Side-chain substitutions in a minibinder against a mycobacterial thioesterase domain

The starting design was a 65-residue minibinder that laid two helices against a thioesterase domain-containing protein from Mycobacteriaceae. Every structure and outcome here reflects how a prediction model saw the interface, and none was measured in a laboratory.

Target sequence: MTTTDQPRTSGDPVAAAMHASEVAEPKFGQYFLIHFLGLSIGYLDDEQACTVHLPFAQHLCNAGGGVHGGVLSTVLDISMGHACNRYLSAGSTIEMHMRFVRPVRSDVTATGRIIHPGRRIVALESRMHDDTGRLVATANGSWFRPDADN

Starting binder sequence: MSRREQFKRDVRRLIRLYRRLYDDGGKMSEEEQAELHSQIMDTLDKILAMAFSSRPDEEDEDENH

Predicted structure:
């Protein structure tokens, strides 16, 4: 029996969640999120910055049509944490404050930057822009580095 | 229940809710759609919190409030 004999189902978020669960089986958590959300992570080494691109998807939107704040918060957090990991050392989020400036109805890119590379506590910020270049959200936060090699 | 078991249950719940939205969403009242969207976002938030476990000791003692 082949897949061509079965009805096609337009279940993009279901297919995405099932696929992400399968490829993330030994590493649930952030690996699942990257695949489920379709994130693309990049680095601007000259700026010690991490970019995280989130493609727009209807299934990530609340009833009002904008991308859910929890998803945007995760993207901002990842951009800061990955900047900390790549340019300093692995750390974990202590706290994060976010401001949502505009509703998000397009692809967005968050750029996380190191503000203060403290020995144990790193201050970071992130700015998120939509596909027209408008600022849609910001974040700042602190990361703890248990294994800082200074 | 373990955190991995809870994570897997929340992912299965998310899949069921998305299936309902895409299969039946056009037949729902505005109130029913809003309720389903709320359940989807709440479930997604639980998954996001667990998958993004950057606070190892605090997650075991967090209140869900």
């Amino acid at each position: 029996m082949t897949t061509t004999d079965q009805p096609r189902t337009s279940g993009d978020p279901v297919a995405a969640a099932m696929h992400a669960s399968e490829v993330a089986e030994p590493k649930f958590g952030q690996y699942f999120l990257i695949h489920f959300l379709g994130l693309s992570i990049g680095y601007l080494d000259d700026e010690q910055a991490c970019t995280v691109h989130l493609p727009f998807a209807q299934h990530l939107c609340n009833a009002g049509g904008g991308v859910h704040g929890g998803v945007l918060s995760t993207v901002l957090d990842i951009s800061m944490g990955h900047a900390c990991n790549r340019y300093l050392s692995a750390g974990s989020t202590i706290e994060m404050h976010m401001r949502f400036v505009r509703p998000v109805r397009s692809d967005v890119t968050a750029t996380g930057r190191i503000i203060h590379p403290g020995r144990r506590i790193v201050a970071l910020e992130s700015r998120m822009h939509d596909d027209t270049g408008r600022l849609v959200a910001t974040a700042n936060g602190s990361w703890f580095r248990p294994d800082a090699d200074n | 229940m373990s955190r991995r078991e809870q994570f897997k249950r929340d992912v299965r719940r998310l899949i069921r809710l998305y299936r309902r939205l895409y299969d039946d969403g056009g037949k729902m009242s505005e109130e029913e759609q809003a309720e389903l969207h709320s359940q989807i976002m709440d479930t997604l938030d639980k998954i996001l919190a667990m998958a993004f476990s950057s606070r190892p000791d605090e997650e075991d003692e967090d209140e869900n409030h």

On the binder's first helix, Phe7 and Val11 met target Phe32, and Leu14 met target Phe36. Further along, binder Ile15, Tyr18, Arg19 and Tyr22 covered target Pro13, Val14 and Ala17, with Tyr18 also hydrogen bonding to the backbone of target His59.

On the second helix, binder His37 lay against target Ala63, Asp45 hydrogen bonded to target His68, and Ile47 leaned on target Phe32. Binder Leu48 nestled among target Leu33, Gly70, Val71 and Thr74, while Ala51 and Phe52 made contact near the end of the helix.

In trial 1, binder Ile47 to Tyr ranked worse than the start. The isoleucine had rested on target Phe32, whereas the variant could not be placed reliably. A large aromatic ring may have been too much for that space. The start remained the incumbent, the best design so far and the basis for the next variant.

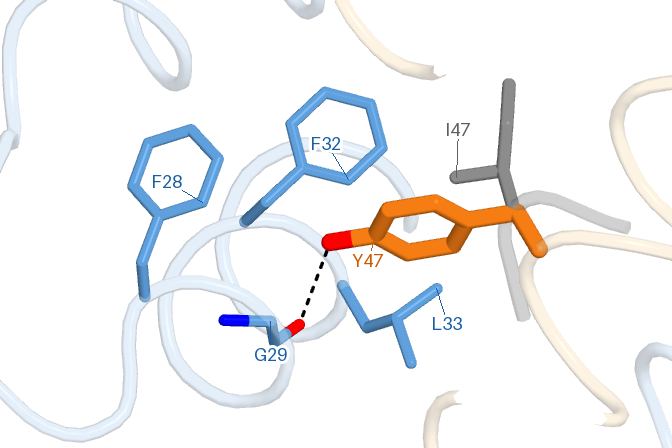
Binder Ile47 to Tyr is shown near target Phe28, Phe32 and Leu33, with the old side chain gray, the new one orange and target residues blue. These views use one predicted model apiece and draw its polar contacts as dashes; some don't hold up in repeat predictions, and the text doesn't count them.

In trial 2, binder Ile47 to Val ranked better and was carried forward. Valine kept the contact with target Phe32, so the contacts alone did not explain the gain. It is one carbon smaller than isoleucine and still branched, and together with the tyrosine result this suggested a preference for a compact hydrophobic group.

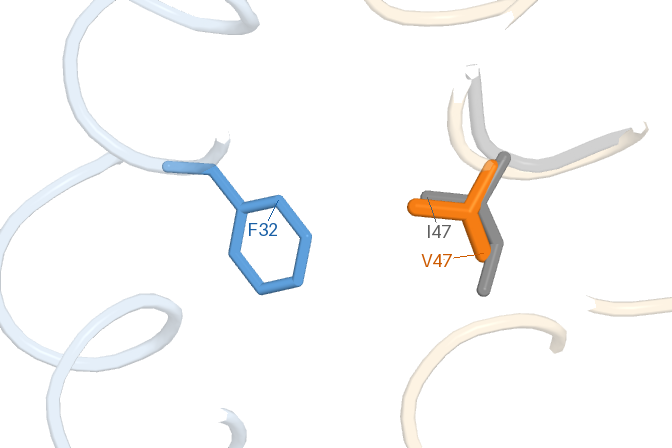
Binder Ile47 to Val is shown beside target Phe32.

Trial 3, binder His37 to Val, was predicted to diminish binding greatly. The histidine had only grazed target Ala63, yet with valine there was no dependable pose. So light a contact did not account for the loss, though histidine's reach or polar ring may have mattered.

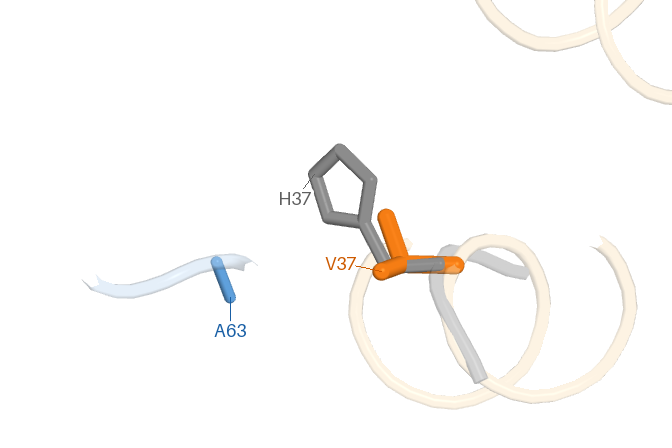
Binder His37 to Val, overlaid on the earlier pose, appears near target Ala63.

Trial 4 changed binder Ala51 to Gly, which was predicted to boost binding and joined the incumbent. Alanine had pressed against target Gly29 and Leu33; glycine just brushed target Tyr31 and Leu33. The binder shifted, giving up its Phe7 contact with target Phe28 and its Lys8 salt bridge to target Glu25. Glycine usually costs a helix some stability, but removing the methyl group perhaps let this one settle more comfortably.

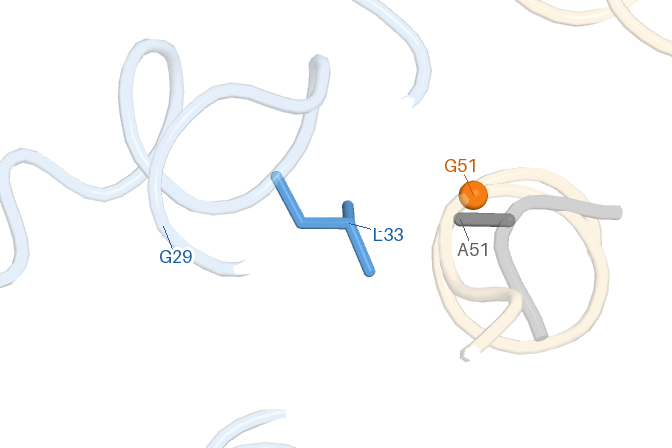
Binder Ala51 to Gly is drawn with target Gly29 and Leu33.

Trial 5 combined binder Val11 to Leu, Ile15 to Val and Asp45 to Ser, and ranked far worse. The old hydrophobic residues had met target Phe32, Val14 and Ala17, and the aspartate had bonded to target His68. The variant's placement was uncertain, and no single substitution could be blamed.

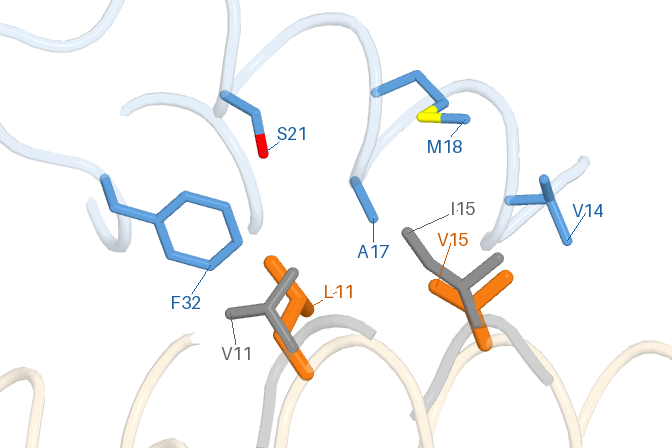
Binder Ile15 to Val and Val11 to Leu appear with target Val14, Ala17 and Phe32.

Binder Gly51 to Leu, in trial 6, ranked worse. Leucine made firmer contact with target Leu33, and the pose moved. Binder Ile15 traded target Val14 for Met18, while target Phe36 gained binder Tyr18 and lost binder Leu44. With glycine ahead of both alanine and leucine, a side chain here seemed to hinder the seating of the binder.

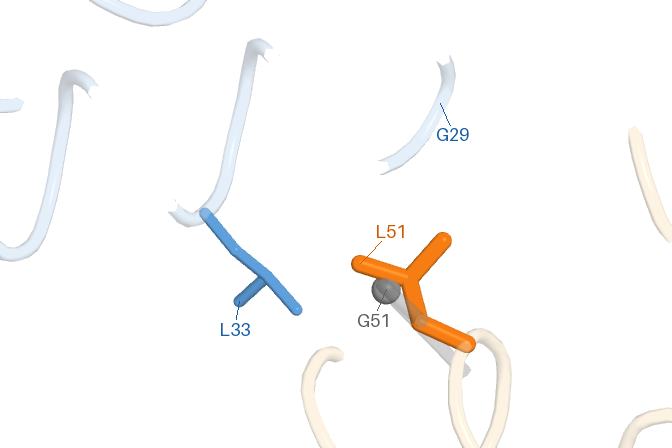
Binder Gly51 to Leu is shown next to target Gly29 and Leu33.

Trial 7 brought binder Tyr18 to Thr, His37 to Tyr and Leu44 to Phe, a set predicted to diminish binding sharply. In the incumbent, Tyr18 and His37 hydrogen bonded to the target backbone at His59 and Cys61 respectively, and Leu44 touched target Phe36. No trustworthy pose emerged. Bonds to a backbone demand precise reach, which the replacements may have lacked, but their effects could not be separated.

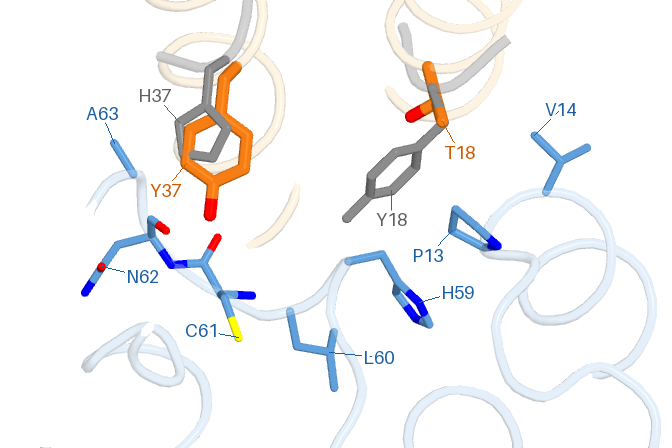
Binder Tyr18 to Thr and His37 to Tyr, laid onto the earlier pose, appear near target Pro13, His59, Cys61 and Ala63.

In trial 8, binder Asp45 to Pro, Phe52 to Leu and Arg55 to Lys ranked far worse. Where phenylalanine had skimmed the surface, leucine settled against target Leu33, Thr74, Asp77 and Ile78. In the shifted pose, the lysine gained a salt bridge to target Asp77, and binder Pro56 reached target Pro26. However, the hydrogen bond from position 45 to target His68 vanished. That loss, along with proline's tendency to disrupt helices, plausibly outweighed the added contacts.

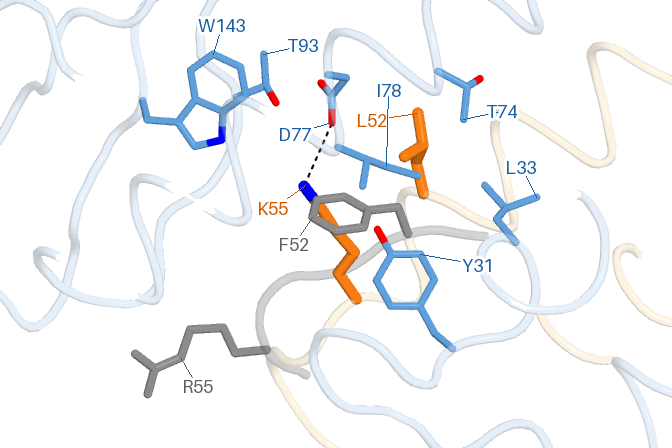
Binder Phe52 to Leu and Arg55 to Lys are drawn with target Tyr31, Leu33, Thr74, Asp77 and Ile78.

Trial 9 joined binder Tyr18 to Phe, Asp45 to Gly and Phe52 to Leu, and was predicted to diminish binding substantially. Its position on the target was unresolved. Phenylalanine lacks tyrosine's hydroxyl and glycine has no side chain, so losing the hydrogen bonds to target His59 and His68 was a reasonable, unproven explanation.

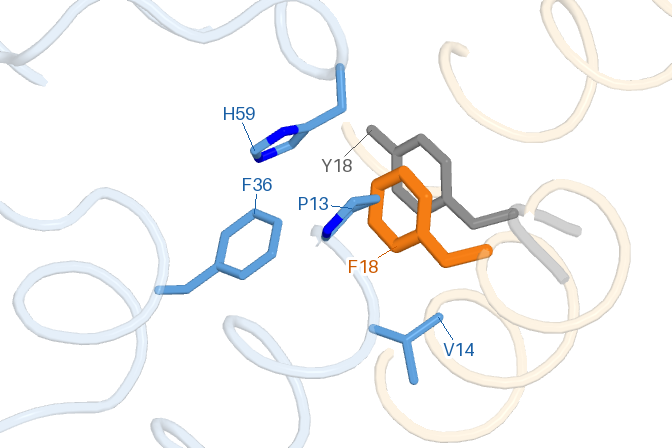
Binder Tyr18 to Phe is shown among target Pro13, Val14, Phe36 and His59.

With binder Arg19 to Phe, Phe52 to Ser and Ser54 to Gln, trial 10 ranked far worse. The arginine had lain against target Val14, while the other two residues had made only glancing contacts. Without a reliable pose for the variant, the cause stayed open.

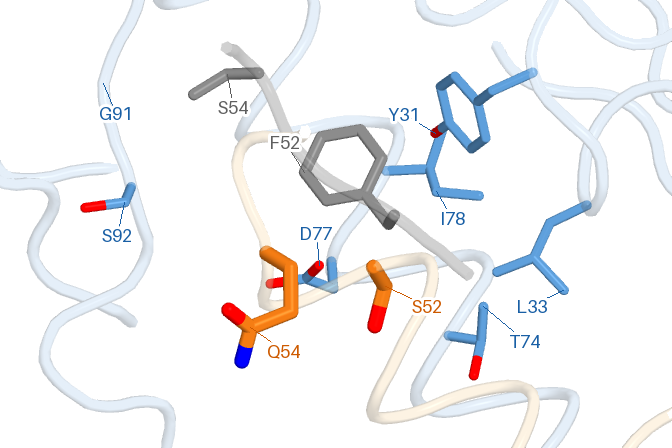
Binder Phe52 to Ser and Ser54 to Gln, superimposed on the earlier pose, appear with target Tyr31, Leu33, Asp77 and Gly91.

Trial 11, binder Phe7 to Val, was predicted to diminish binding. The ring had reached target Phe32, but valine found no consistent partner, and binder Leu44 also lost target Phe36. Valine was probably too short to span the gap, despite being hydrophobic.

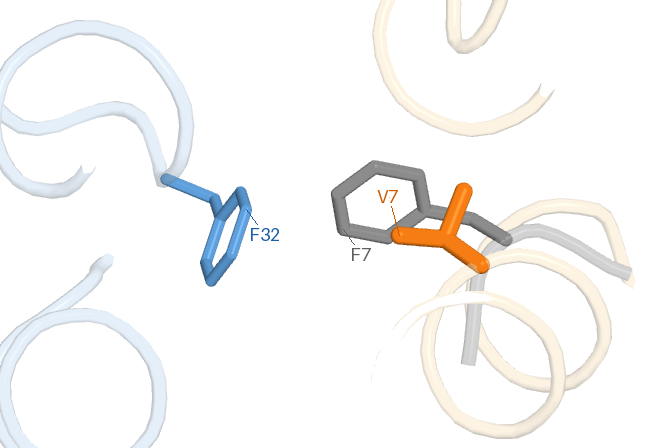
Binder Phe7 to Val is drawn beside target Phe32.

Trial 12 took binder Leu48 to Phe and ranked far worse. Leucine had fitted against target Gly70, Val71 and Thr74, and the variant had no convincing placement. A surface formed by such small residues lies close to the target's backbone and may have had little room for a broad, rigid ring.

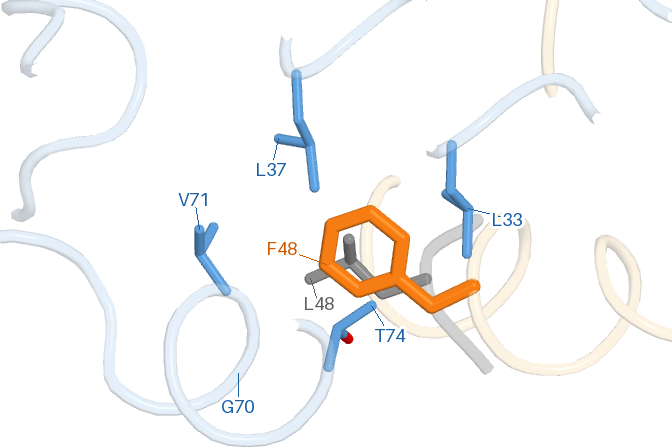
Binder Leu48 to Phe is shown with target Leu33, Leu37, Gly70, Val71 and Thr74.

In trial 13, binder Phe7 to Tyr, Arg19 to Thr and Asp45 to Ala were together predicted to diminish binding greatly. The original residues had engaged target Phe32, Val14 and His68 respectively, and the new arrangement was uncertain. Alanine could not supply aspartate's hydrogen bond, although any of the substitutions might have contributed.

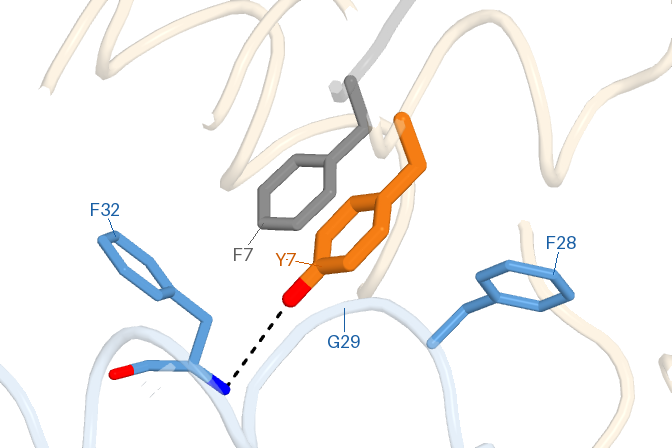
Binder Phe7 to Tyr appears near target Phe28, Gly29 and Phe32.

Trial 14 made binder Phe7 to Tyr alone, and it ranked far worse. Tyrosine kept target Phe32 and added Phe28. As the pose shifted, binder Arg4 also reached target Phe28, and binder Ile15 reached target Met18. These gains did not explain the loss; perhaps the hydroxyl was poorly accommodated among nonpolar rings.

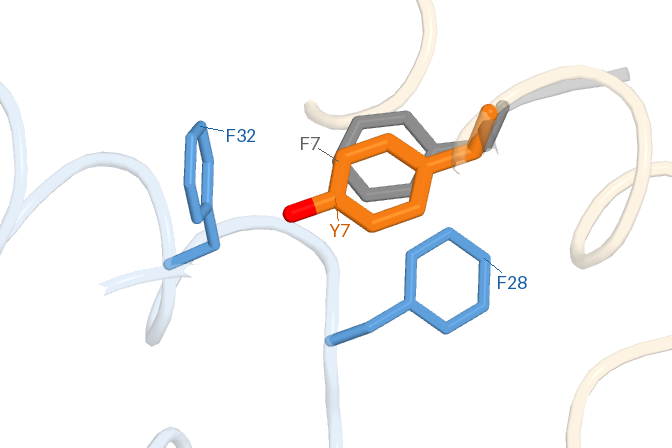
Binder Phe7 to Tyr is drawn with target Phe28 and Phe32.

Binder Arg19 to Ile, Asp45 to Gln and Phe52 to Met made up trial 15, which ranked far worse. The pose changed, with isoleucine retaining target Val14 and methionine lying against target Thr74 and Asp77. Glutamine scarcely met target His68, and the hydrogen bond there was gone. That was a plausible cause, though it was not isolated.

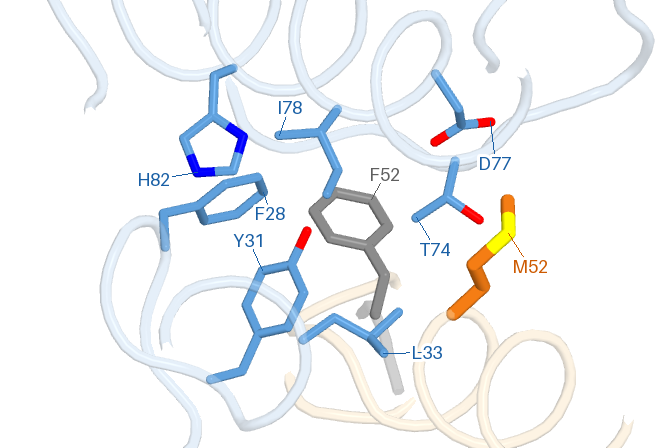
Binder Phe52 to Met is shown among target Tyr31, Leu33, Thr74, Asp77 and Ile78.

Trial 16 combined binder Phe52 to Leu, Ser54 to Pro and Pro56 to Ala. The set was predicted to boost binding, and all three entered the incumbent. In a shifted pose, leucine replaced phenylalanine's light touches with a closer fit against target Leu33, Thr74, Asp77 and Ile78. Neither new loop residue held a lasting contact. Leucine's branched shape may have suited this patch, but the loop could also have mattered, and the same leucine had appeared in two combinations that ranked far worse.

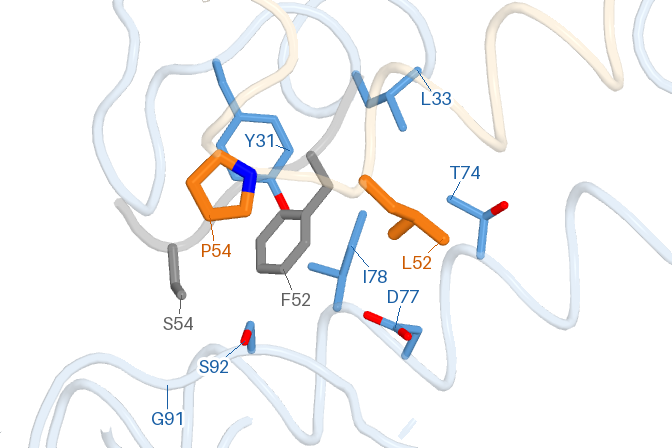
Binder Phe52 to Leu and Ser54 to Pro appear with target Leu33, Thr74, Asp77, Ile78 and Gly91.

In trial 17, binder Ala56 to Leu ranked about the same, and alanine stayed. Neither residue engaged the target consistently, so the extra hydrophobic surface presumably had nothing to bury itself against.

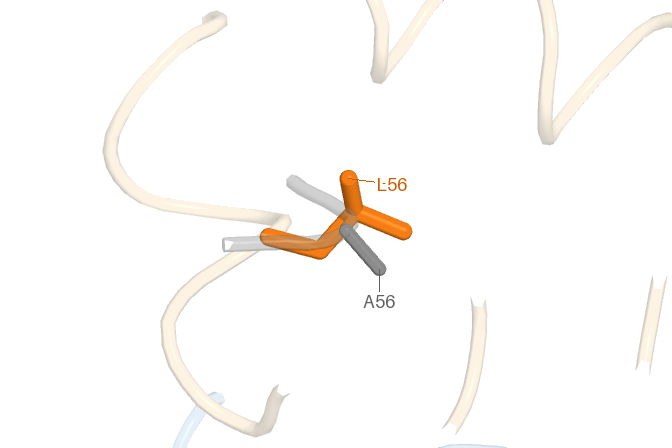
Binder Ala56 to Leu is shown with no target residue near enough to draw.

Trial 18, with binder Ile15 to Met, Arg19 to Ile and Asp45 to Thr, was predicted to diminish binding sharply. Methionine kept target Ala17 but exchanged Val14 for Met18. The new isoleucine still touched target Val14, and threonine still hydrogen bonded to target His68. Keeping that bond was therefore not enough; the lost charges or the altered packing may have counted.

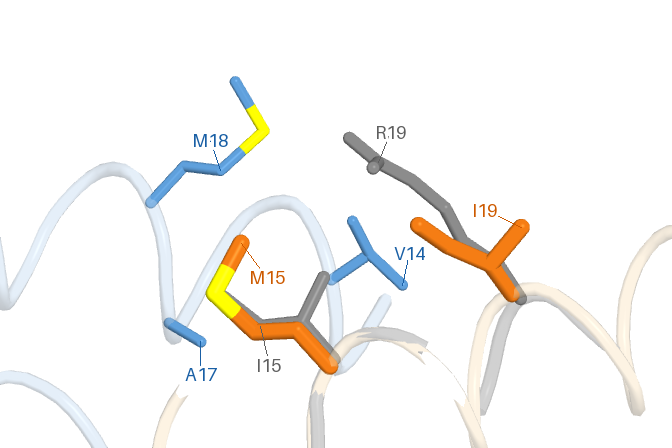
Binder Ile15 to Met and Arg19 to Ile are drawn with target Val14, Ala17 and Met18.

Trial 19 changed binder Phe7 to Val, Ile15 to Leu and His37 to Gln, and ranked far worse. The old residues had contacted target Phe32, Val14 and Ala17, and the target loop from Cys61 to Ala63. The variant could not be positioned with confidence. The valine had ranked worse by itself on an earlier incumbent, but its share here was unknown.

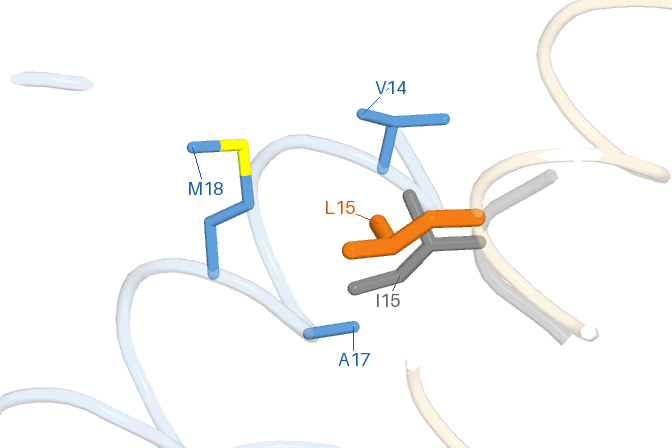
Binder Ile15 to Leu, overlaid on the earlier pose, appears with target Val14, Ala17 and Met18.

The best design overall came from trial 16 and carried Ile47 to Val, Ala51 to Gly, Phe52 to Leu, Ser54 to Pro and Pro56 to Ala. It ranked far better than the start, and its interface was confidently predicted.

Final binder sequence: MSRREQFKRDVRRLIRLYRRLYDDGGKMSEEEQAELHSQIMDTLDKVLAMGLSPRADEEDEDENH

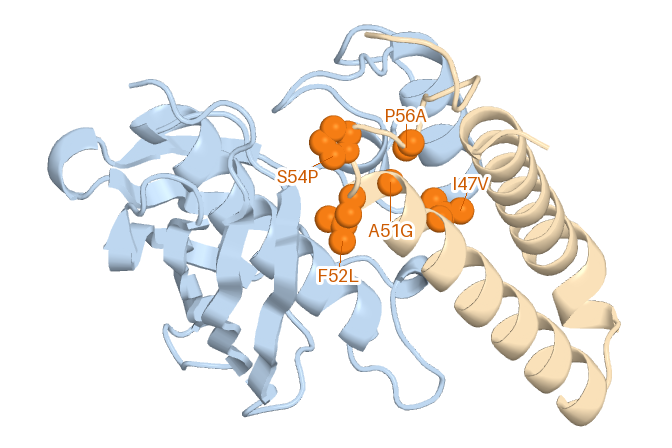
The whole final complex is shown with the target pale blue, the binder pale orange and side chains that differ from the start as orange spheres.

Taken together, the predictions favored a closely fitted hydrophobic face. Binder Phe7, Val11 and Val47 gathered around target Phe32, binder Leu14 and Leu44 covered target Phe36, and binder Leu48 and Leu52 shared the surface around target Leu33 and Thr74. Single substitutions supported phenylalanine at 7, a small branched residue at 47, leucine at 48 and glycine at 51. Binder Ile15, Arg19 and Tyr22 covered the target helix bearing Pro13 and Val14, though none was varied alone.

The favored designs also kept hydrogen bonds from binder Tyr18 and His37 to the target backbone, and from binder Asp45 to target His68. Every variant that altered one of these residues ranked far worse, although only His37 was changed by itself. The predictions argued against aromatic bulk at binder positions 47 and 48, a side chain at 51, valine at 37, and either shortening Phe7 or giving it a hydroxyl. Extra contacts alone did not earn a better rank, and this target appeared to favor side chains sized to let both helices sit comfortably.